User: Here is the target, the mycobacterial zinc uptake regulation protein: MPAPAVGQRRRSTVRRQAVLDALRTSDNFRSARQLYVEMCQQQDAIRVALTTIYRILHALADERIAEAQRAEDGEILYRLRVGTEHQHYLLCRRCGRAVAFTPTELEERTSELTARYHYADVAHHIDIYGTCPRCLSD
And the starting nanobody: QVQLQESGGGLVQAGGSLRLSCAASGSIFSIYDMGWYRQAPGKQRELVAVIDRGLTVEADSVKGRFTISRDNAKNTVYLQMDSLRPEDTAVYYCNAFGPFSSSRNYWGQGTQVTVSS

Predicted complex (target, then binder):
């Protein structure tokens, strides 16, 4: 016997889905304000206040559905998480395009240092910035 | 690590004002989004205001009455609350959100604001 049709979504779920849909439109890292502007430009989209976009983005990042990265100027940028592995990015400072990489040798050296000196709760941040070929050819 | 300590809550009559303060520890204060959430009894926690570097956003329900600001020299974020109403009664929480995968969200313990009619 087939399953019944999916029930109707609530308004809070609709706003979360709208932010997810906006994140799906590009693999580029974008700020909450950039997403807000882009969402306001969509026809017939539900209005989502900028504070609601911040709340949703912070929740999505905390749930590891979205990734957060710092732009060169310190602004927090977001995109949908790809895969489950720890990833680092070469980020285009102009457009937010990013190339994922895993710096295996650096991470191995970091692990050796933290074990040697008995540090707990260790974290590292690797931010690499450049200008992508697309932005260079403009 | 970031530690957050709120102060400035209390009892106030409708139409009155309060200023909440949140002192943040550490030199990384400037790279976090700083915000204020509130939670009234029986309700979900809601984002009231956020400051993203130097840009401020307040929720529509408090726009024109509440103002978020910060003092980088003191590593402190403020919420100035004017024209208070009984529906503003809640526990107010300071929040810091950062881009670090291992230490992303920090919360204060909260400060009670009670607005009597």
């Amino acid at each position: 016997m087939p399953a019944p049709a999916v029930g109707q979504r609530r308004r809070s779920t609709v706003r979360r889905q709208a932010v997810l849909d906006a994140l799906r439109t590009s693999d580029n890292f974008r700020s909450a304000r950039q997403l807000y502007v882009e969402m306001c430009q969509q026809q017939d989209a539900i209005r989502v206040a900028l504070t609601t976009i911040y709340r949703i983005l912070h929740a999505l990042a905390d749930e590891r559905i979205a990734e957060a990265q710092r732009a060169e100027d310190g602004e927090i940028l977001y995109r949908l998480r790809v895969g489950t592995e720890h990833q680092h990015y070469l980020l285009c400072r102009r457009c937010g395009r990013a190339v994922a990489f895993t710096p295996t040798e650096l991470e191995e050296r970091t692990s050796e240092l933290t074990a040697r000196y008995h540090y707990a709760d260790v974290a590292h941040h690797i931010d690499i910035y450049g200008t992508c070929p697309r932005c260079l050819s403009d | 690590q970031v530690q957050l300590q709120e102060s400035g809550g209390g009892l106030v009559q409708a139409g009155g004002s309060l200023r909440l303060s949140c002192a943040a520890s550490g030199s990384i204060f400037s790279i976090y989004d700083m915000g204020w959430y509130r939670q009234a009894p029986g309700k979900q926690r809601e984002l009231v205001a956020v400051i993203d570097r130097g840009l401020t956003v307040e929720a529509d329900s408090v726009k024109g009455r509440f103002t978020i600001s910060r003092d980088n020299a003191k590593n402190t974020v403020y919420l100035q609350m004017d024209s208070l109403r009984p529906e503003d009664t809640a526990v107010y929480y300071c929040n810091a959100f950062g881009p670090f995968s291992s230490s992303r969200n920090y919360w204060g313990q909260g400060t009670q604001v009670t607005v009597s009619s």
Where do they meet?

Reply: The nanobody covers a target helix carrying Thr51, Tyr54 and His58, plus the neighbouring strands and loop from Ala68 to Tyr78. Numbering is sequential along each chain, with no antibody scheme. All structures and outcomes here are computed, not measured in an assay.

User: Binder Phe97, in CDR3, nestles among the target's His58, Ala61, Ala68, Ile76 and Tyr78. I say Phe97 to Tyr would impair recognition. True?

Reply: True, predicted recognition falls sharply, and no reliable placement emerges. The added hydroxyl probably fits poorly in this largely nonpolar pocket.

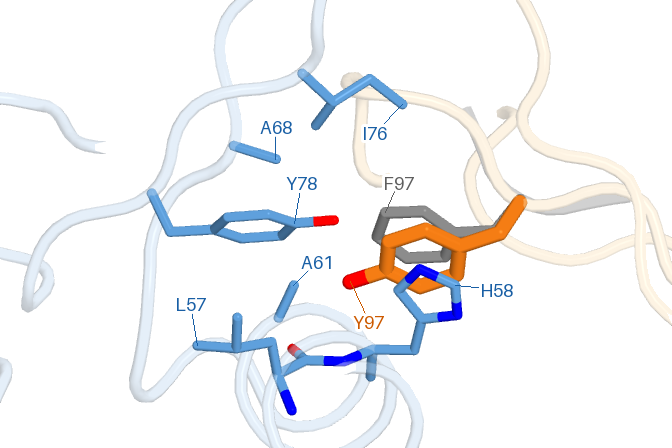
Phe97 to Tyr overlaid on the earlier pose near His58, Ile76 and Tyr78, with the old side chain gray, the new orange and target residues blue. Dashes in these pictures mark polar contacts in a single prediction; some don't hold up in repeat predictions, and the text doesn't count them.

User: Binder Asp33 hydrogen-bonds to target His58 and touches Ile76, while Val57 rests against target Leu50 and Thr51. Is binding better after Asp33 to Gly with Val57 to Ala?

Reply: No, it's predicted to be far worse, with the pose uncertain. Both swaps strip away contacting atoms, so either could be responsible.

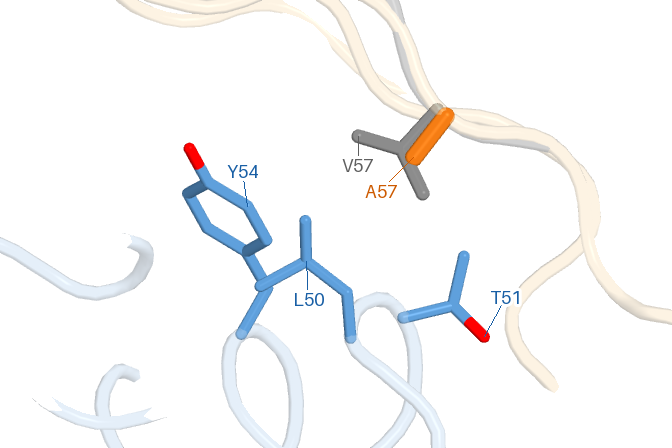
Val57 to Ala on the earlier pose, beside target Leu50, Thr51 and Tyr54.

User: In CDR2, Arg53 forms a salt bridge with target Asp73, hydrogen-bonds to its backbone and touches Gly74. How does Arg53 to Gln change affinity?

Reply: It probably lowers it. The modelled nanobody sits differently, and Gln53 finds no lasting partner. Losing the positive charge beside an acidic loop may explain that.

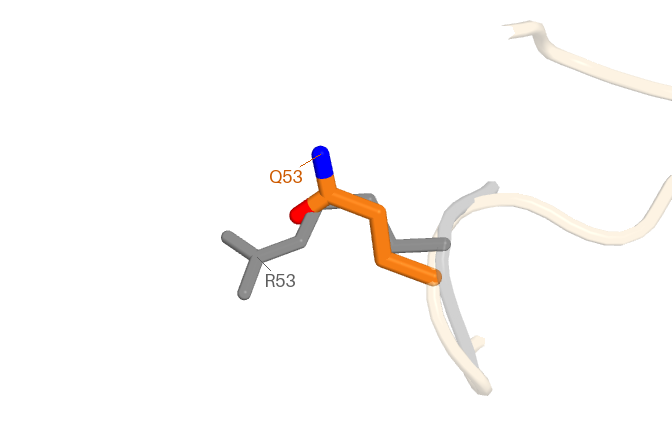
Arg53 to Gln, with the old binder overlaid on the new pose and no target residue close enough to draw.

User: Binder Leu55 leans on target Arg33, and Ser101's backbone hydrogen-bonds to target Arg64. What's the verdict on Leu55 to Val with Ser101 to Arg?

Reply: Unfavourable, with much weaker predicted binding and no dependable pose. Valine may fall short of Arg33, or the new arginine may repel Arg64. The starting design remains the running best.

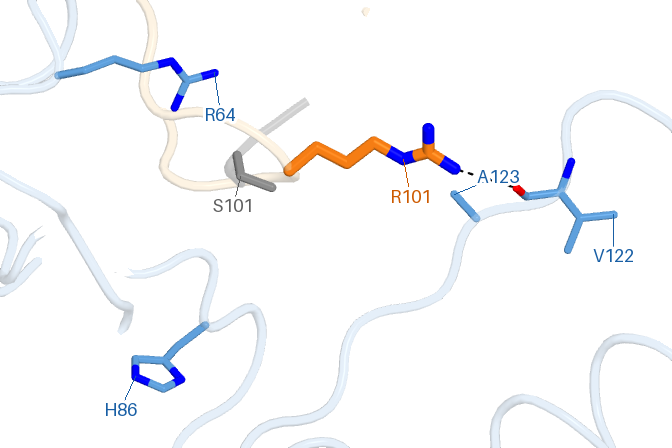
Ser101 to Arg near target Arg64 and His86.

User: Back to Arg53 and its hold on target Asp73 and Gly74. Is binding gained or reduced with Arg53 to Lys?

Reply: Gained, in the prediction, making this the running best. Lys53 keeps the backbone hydrogen bond and touches both residues, though the salt bridge goes, as does Ser101's bond to target Arg64. A long, positive side chain seems to suit this loop, but the contacts don't explain why lysine beats arginine.

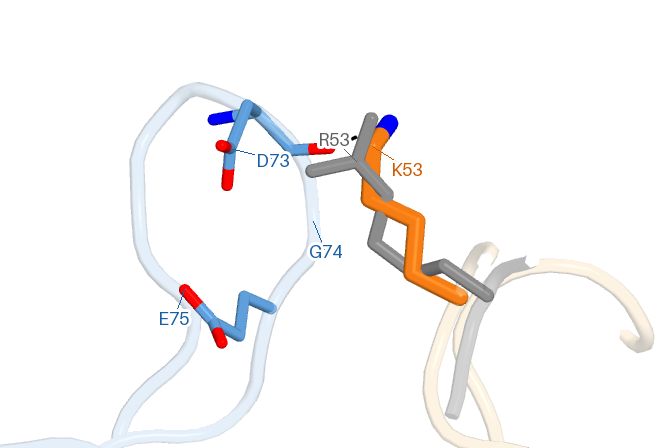
Arg53 to Lys beside target Asp73, Gly74 and Glu75.

User: Now, with Lys53 kept, binder Ser102 grazes target Arg64 and Ser103 touches Ala61. I'm worried Ser102 to Leu with Ser103 to Tyr might wreck binding. Should I be?

Reply: Yes, binding is predicted to worsen greatly, leaving no credible pose. Two bulkier side chains may crowd this edge or reshape CDR3.

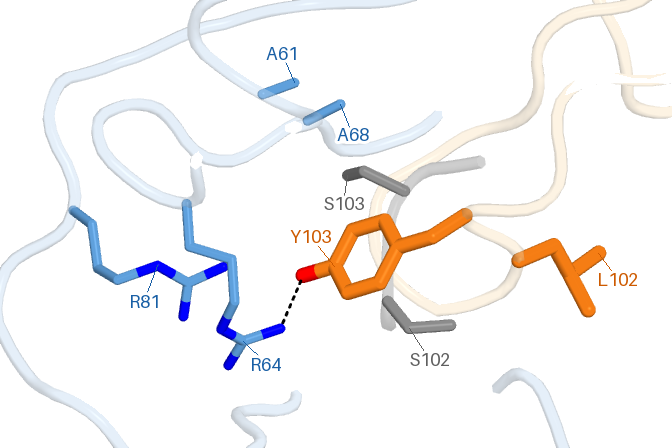
Ser102 to Leu and Ser103 to Tyr near target Ala61 and Arg64.

User: Binder Asp52 hydrogen-bonds to target Tyr54 but lies near the similarly charged Glu75, and Leu55 meets target Arg33. My claim is that Asp52 to Tyr with Leu55 to Ile would impair recognition. True?

Reply: True, the modelled loss is large and the placement unresolved. A ring may be too big beside Tyr54, though isoleucine's different branching could also matter.

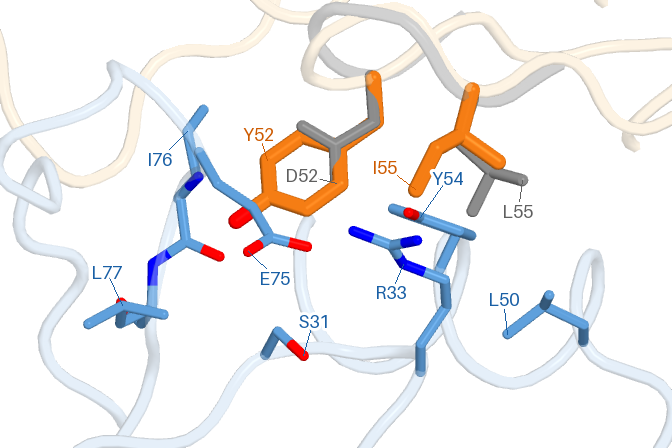
Asp52 to Tyr and Leu55 to Ile on the earlier pose, near target Arg33, Tyr54 and Glu75.

User: Binder Val57 sits against target Leu50 and Thr51. Is binding better after Val57 to Leu alone, or not?

Reply: Not better. It's computed to be much worse, without a trustworthy pose. The longer side chain probably overfills a snug spot against the helix.

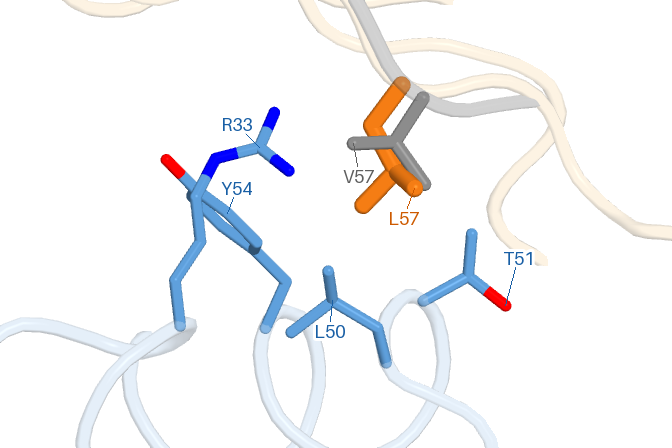
Val57 to Leu beside target Leu50, Thr51 and Tyr54.

User: Binder Ile31 touches target Arg70, and in the running best Ser101 hydrogen-bonds to target His86. How does Ile31 to Thr with Ser101 to Glu change affinity?

Reply: It probably lowers it. The modelled pose shifts, Thr31 has no consistent contact, and Glu101 only brushes target Arg15. Losing either original contact might contribute.

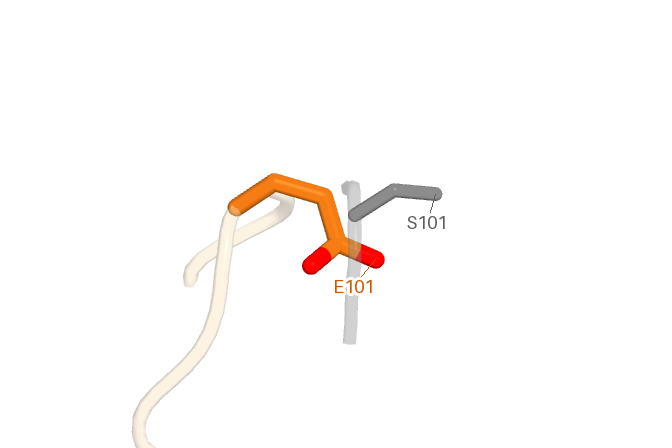
Ser101 to Glu, with the old binder overlaid on the new pose and no target residue within drawing range.

User: Binder Asp33 has that hydrogen bond to target His58 and contact with Ile76. What's the verdict on Asp33 to Met?

Reply: Strongly unfavourable for predicted binding, and no pose is convincing. Methionine is longer and a poor hydrogen-bond partner, which suggests His58 prefers a short, polar neighbour.

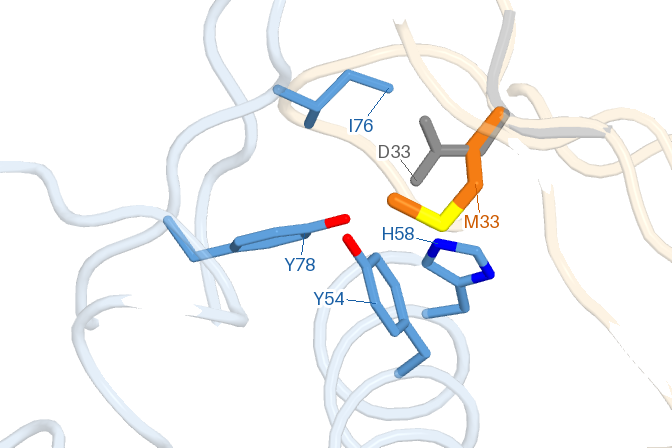
Asp33 to Met on the earlier pose, near target Tyr54, His58 and Ile76.

User: Binder Val50 touches target Tyr54, while Pro99 lies across target Ala68, Gln69, Arg70 and Ile76. Is binding gained or reduced with Val50 to Pro plus Pro99 to Gly?

Reply: Greatly reduced, by prediction, with no clear placement. Proline could distort the nanobody's strand, and glycine could loosen CDR3 while giving up contact. Their effects can't be separated.

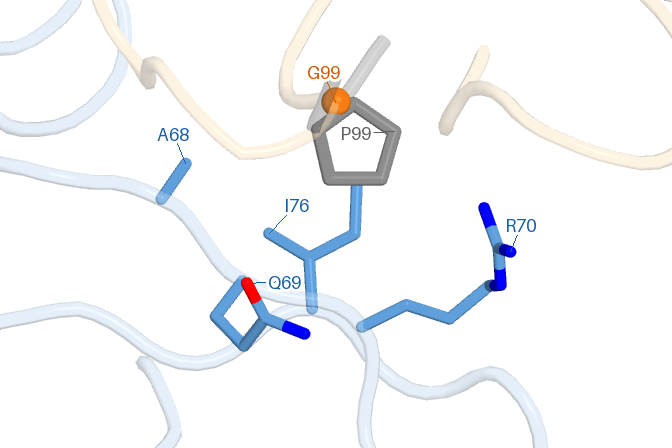
Pro99 to Gly on the earlier pose, against target Ala68, Gln69, Arg70 and Ile76.

User: Binder Ile31 meets target Arg70, and Phe97 fills the pocket by target His58 and Ile76. Should I worry about Ile31 to Tyr with Phe97 to Gln?

Reply: Yes, expected binding drops steeply and the pose is in doubt. A polar amide replacing the ring is a plausible cause, though Tyr31 may contribute.

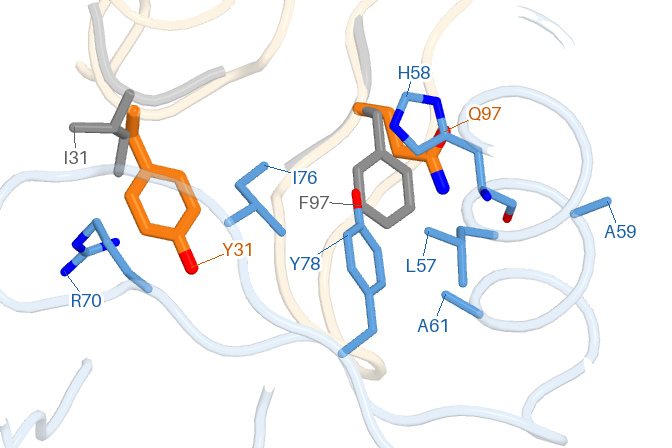
Ile31 to Tyr and Phe97 to Gln on the earlier pose, near target His58, Arg70, Ile76 and Tyr78.

User: Binder Lys53 touches target Asp73 and Gly74, bonding to Asp73's backbone. Suppose I say Lys53 to Ser would impair recognition. True?

Reply: True, predicted recognition suffers badly, and the model can't settle on a pose. Serine lacks both reach and charge. Glutamine, also neutral, lost ground too, so positive charge likely helps.

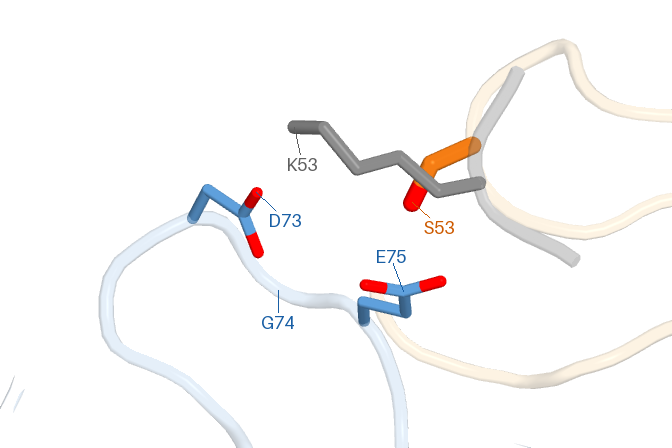
Lys53 to Ser on the earlier pose, beside target Asp73, Gly74 and Glu75.

User: Binder Asp52 bonds to target Tyr54 close to Glu75, and Ser102 skims target Arg64. Is binding better after Asp52 to Ser with Ser102 to Asp?

Reply: Better, yes, as modelled, and this becomes the running best. Ser52 still touches Tyr54, without the hydrogen bond, and Asp102 has no persistent target contact. Relieving repulsion with Glu75 is a likely reason, but neither swap appears alone, so the credit stays open.

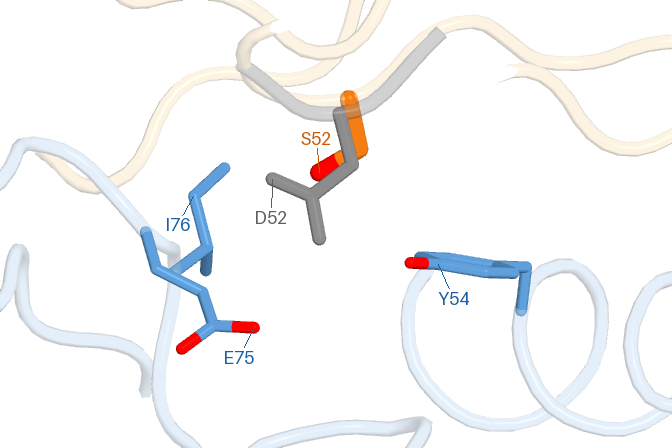
Asp52 to Ser near target Tyr54, Glu75 and Ile76.

User: In that design, binder Ser52 rests on target Tyr54. How does Ser52 to Arg change affinity?

Reply: It probably lowers it a great deal, and no firm pose results. Although arginine complements Glu75's charge, it may be too bulky here, as tyrosine may be.

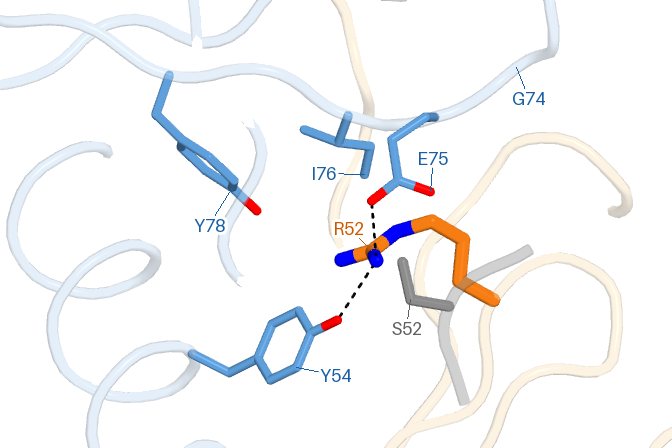
Ser52 to Arg near target Tyr54, Glu75 and Ile76.

User: Which design is best overall?

Reply: The one carrying Arg53 to Lys, Asp52 to Ser and Ser102 to Asp. It's predicted to bind far better than the start, though confidence in its interface is only moderate.

Its sequence is: QVQLQESGGGLVQAGGSLRLSCAASGSIFSIYDMGWYRQAPGKQRELVAVISKGLTVEADSVKGRFTISRDNAKNTVYLQMDSLRPEDTAVYYCNAFGPFSDSRNYWGQGTQVTVSS

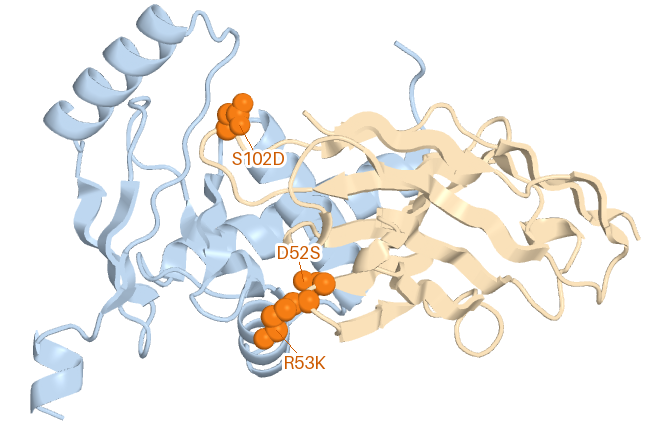
The final complex, target pale blue and binder pale orange, with changed side chains as orange spheres.

User: So what does this target want from a binder?

Reply: The predictions favour phenylalanine at binder position 97, in the pocket by target His58, Ile76 and Tyr78, and aspartate at 33 to hydrogen-bond with His58. They favour compact valine at 57 against target Leu50 and Thr51, lysine at 53 by the Asp73 loop, and a small, probably uncharged residue at 52 beside Tyr54 and Glu75.

Binder Ile31, Val50, Leu55 and Pro99 supply further contact and seem worth keeping, although they change only in paired swaps. The predictions argue against a hydroxyl on the ring at 97, methionine at 33, a neutral residue at 53, and extra bulk at 52 or 57.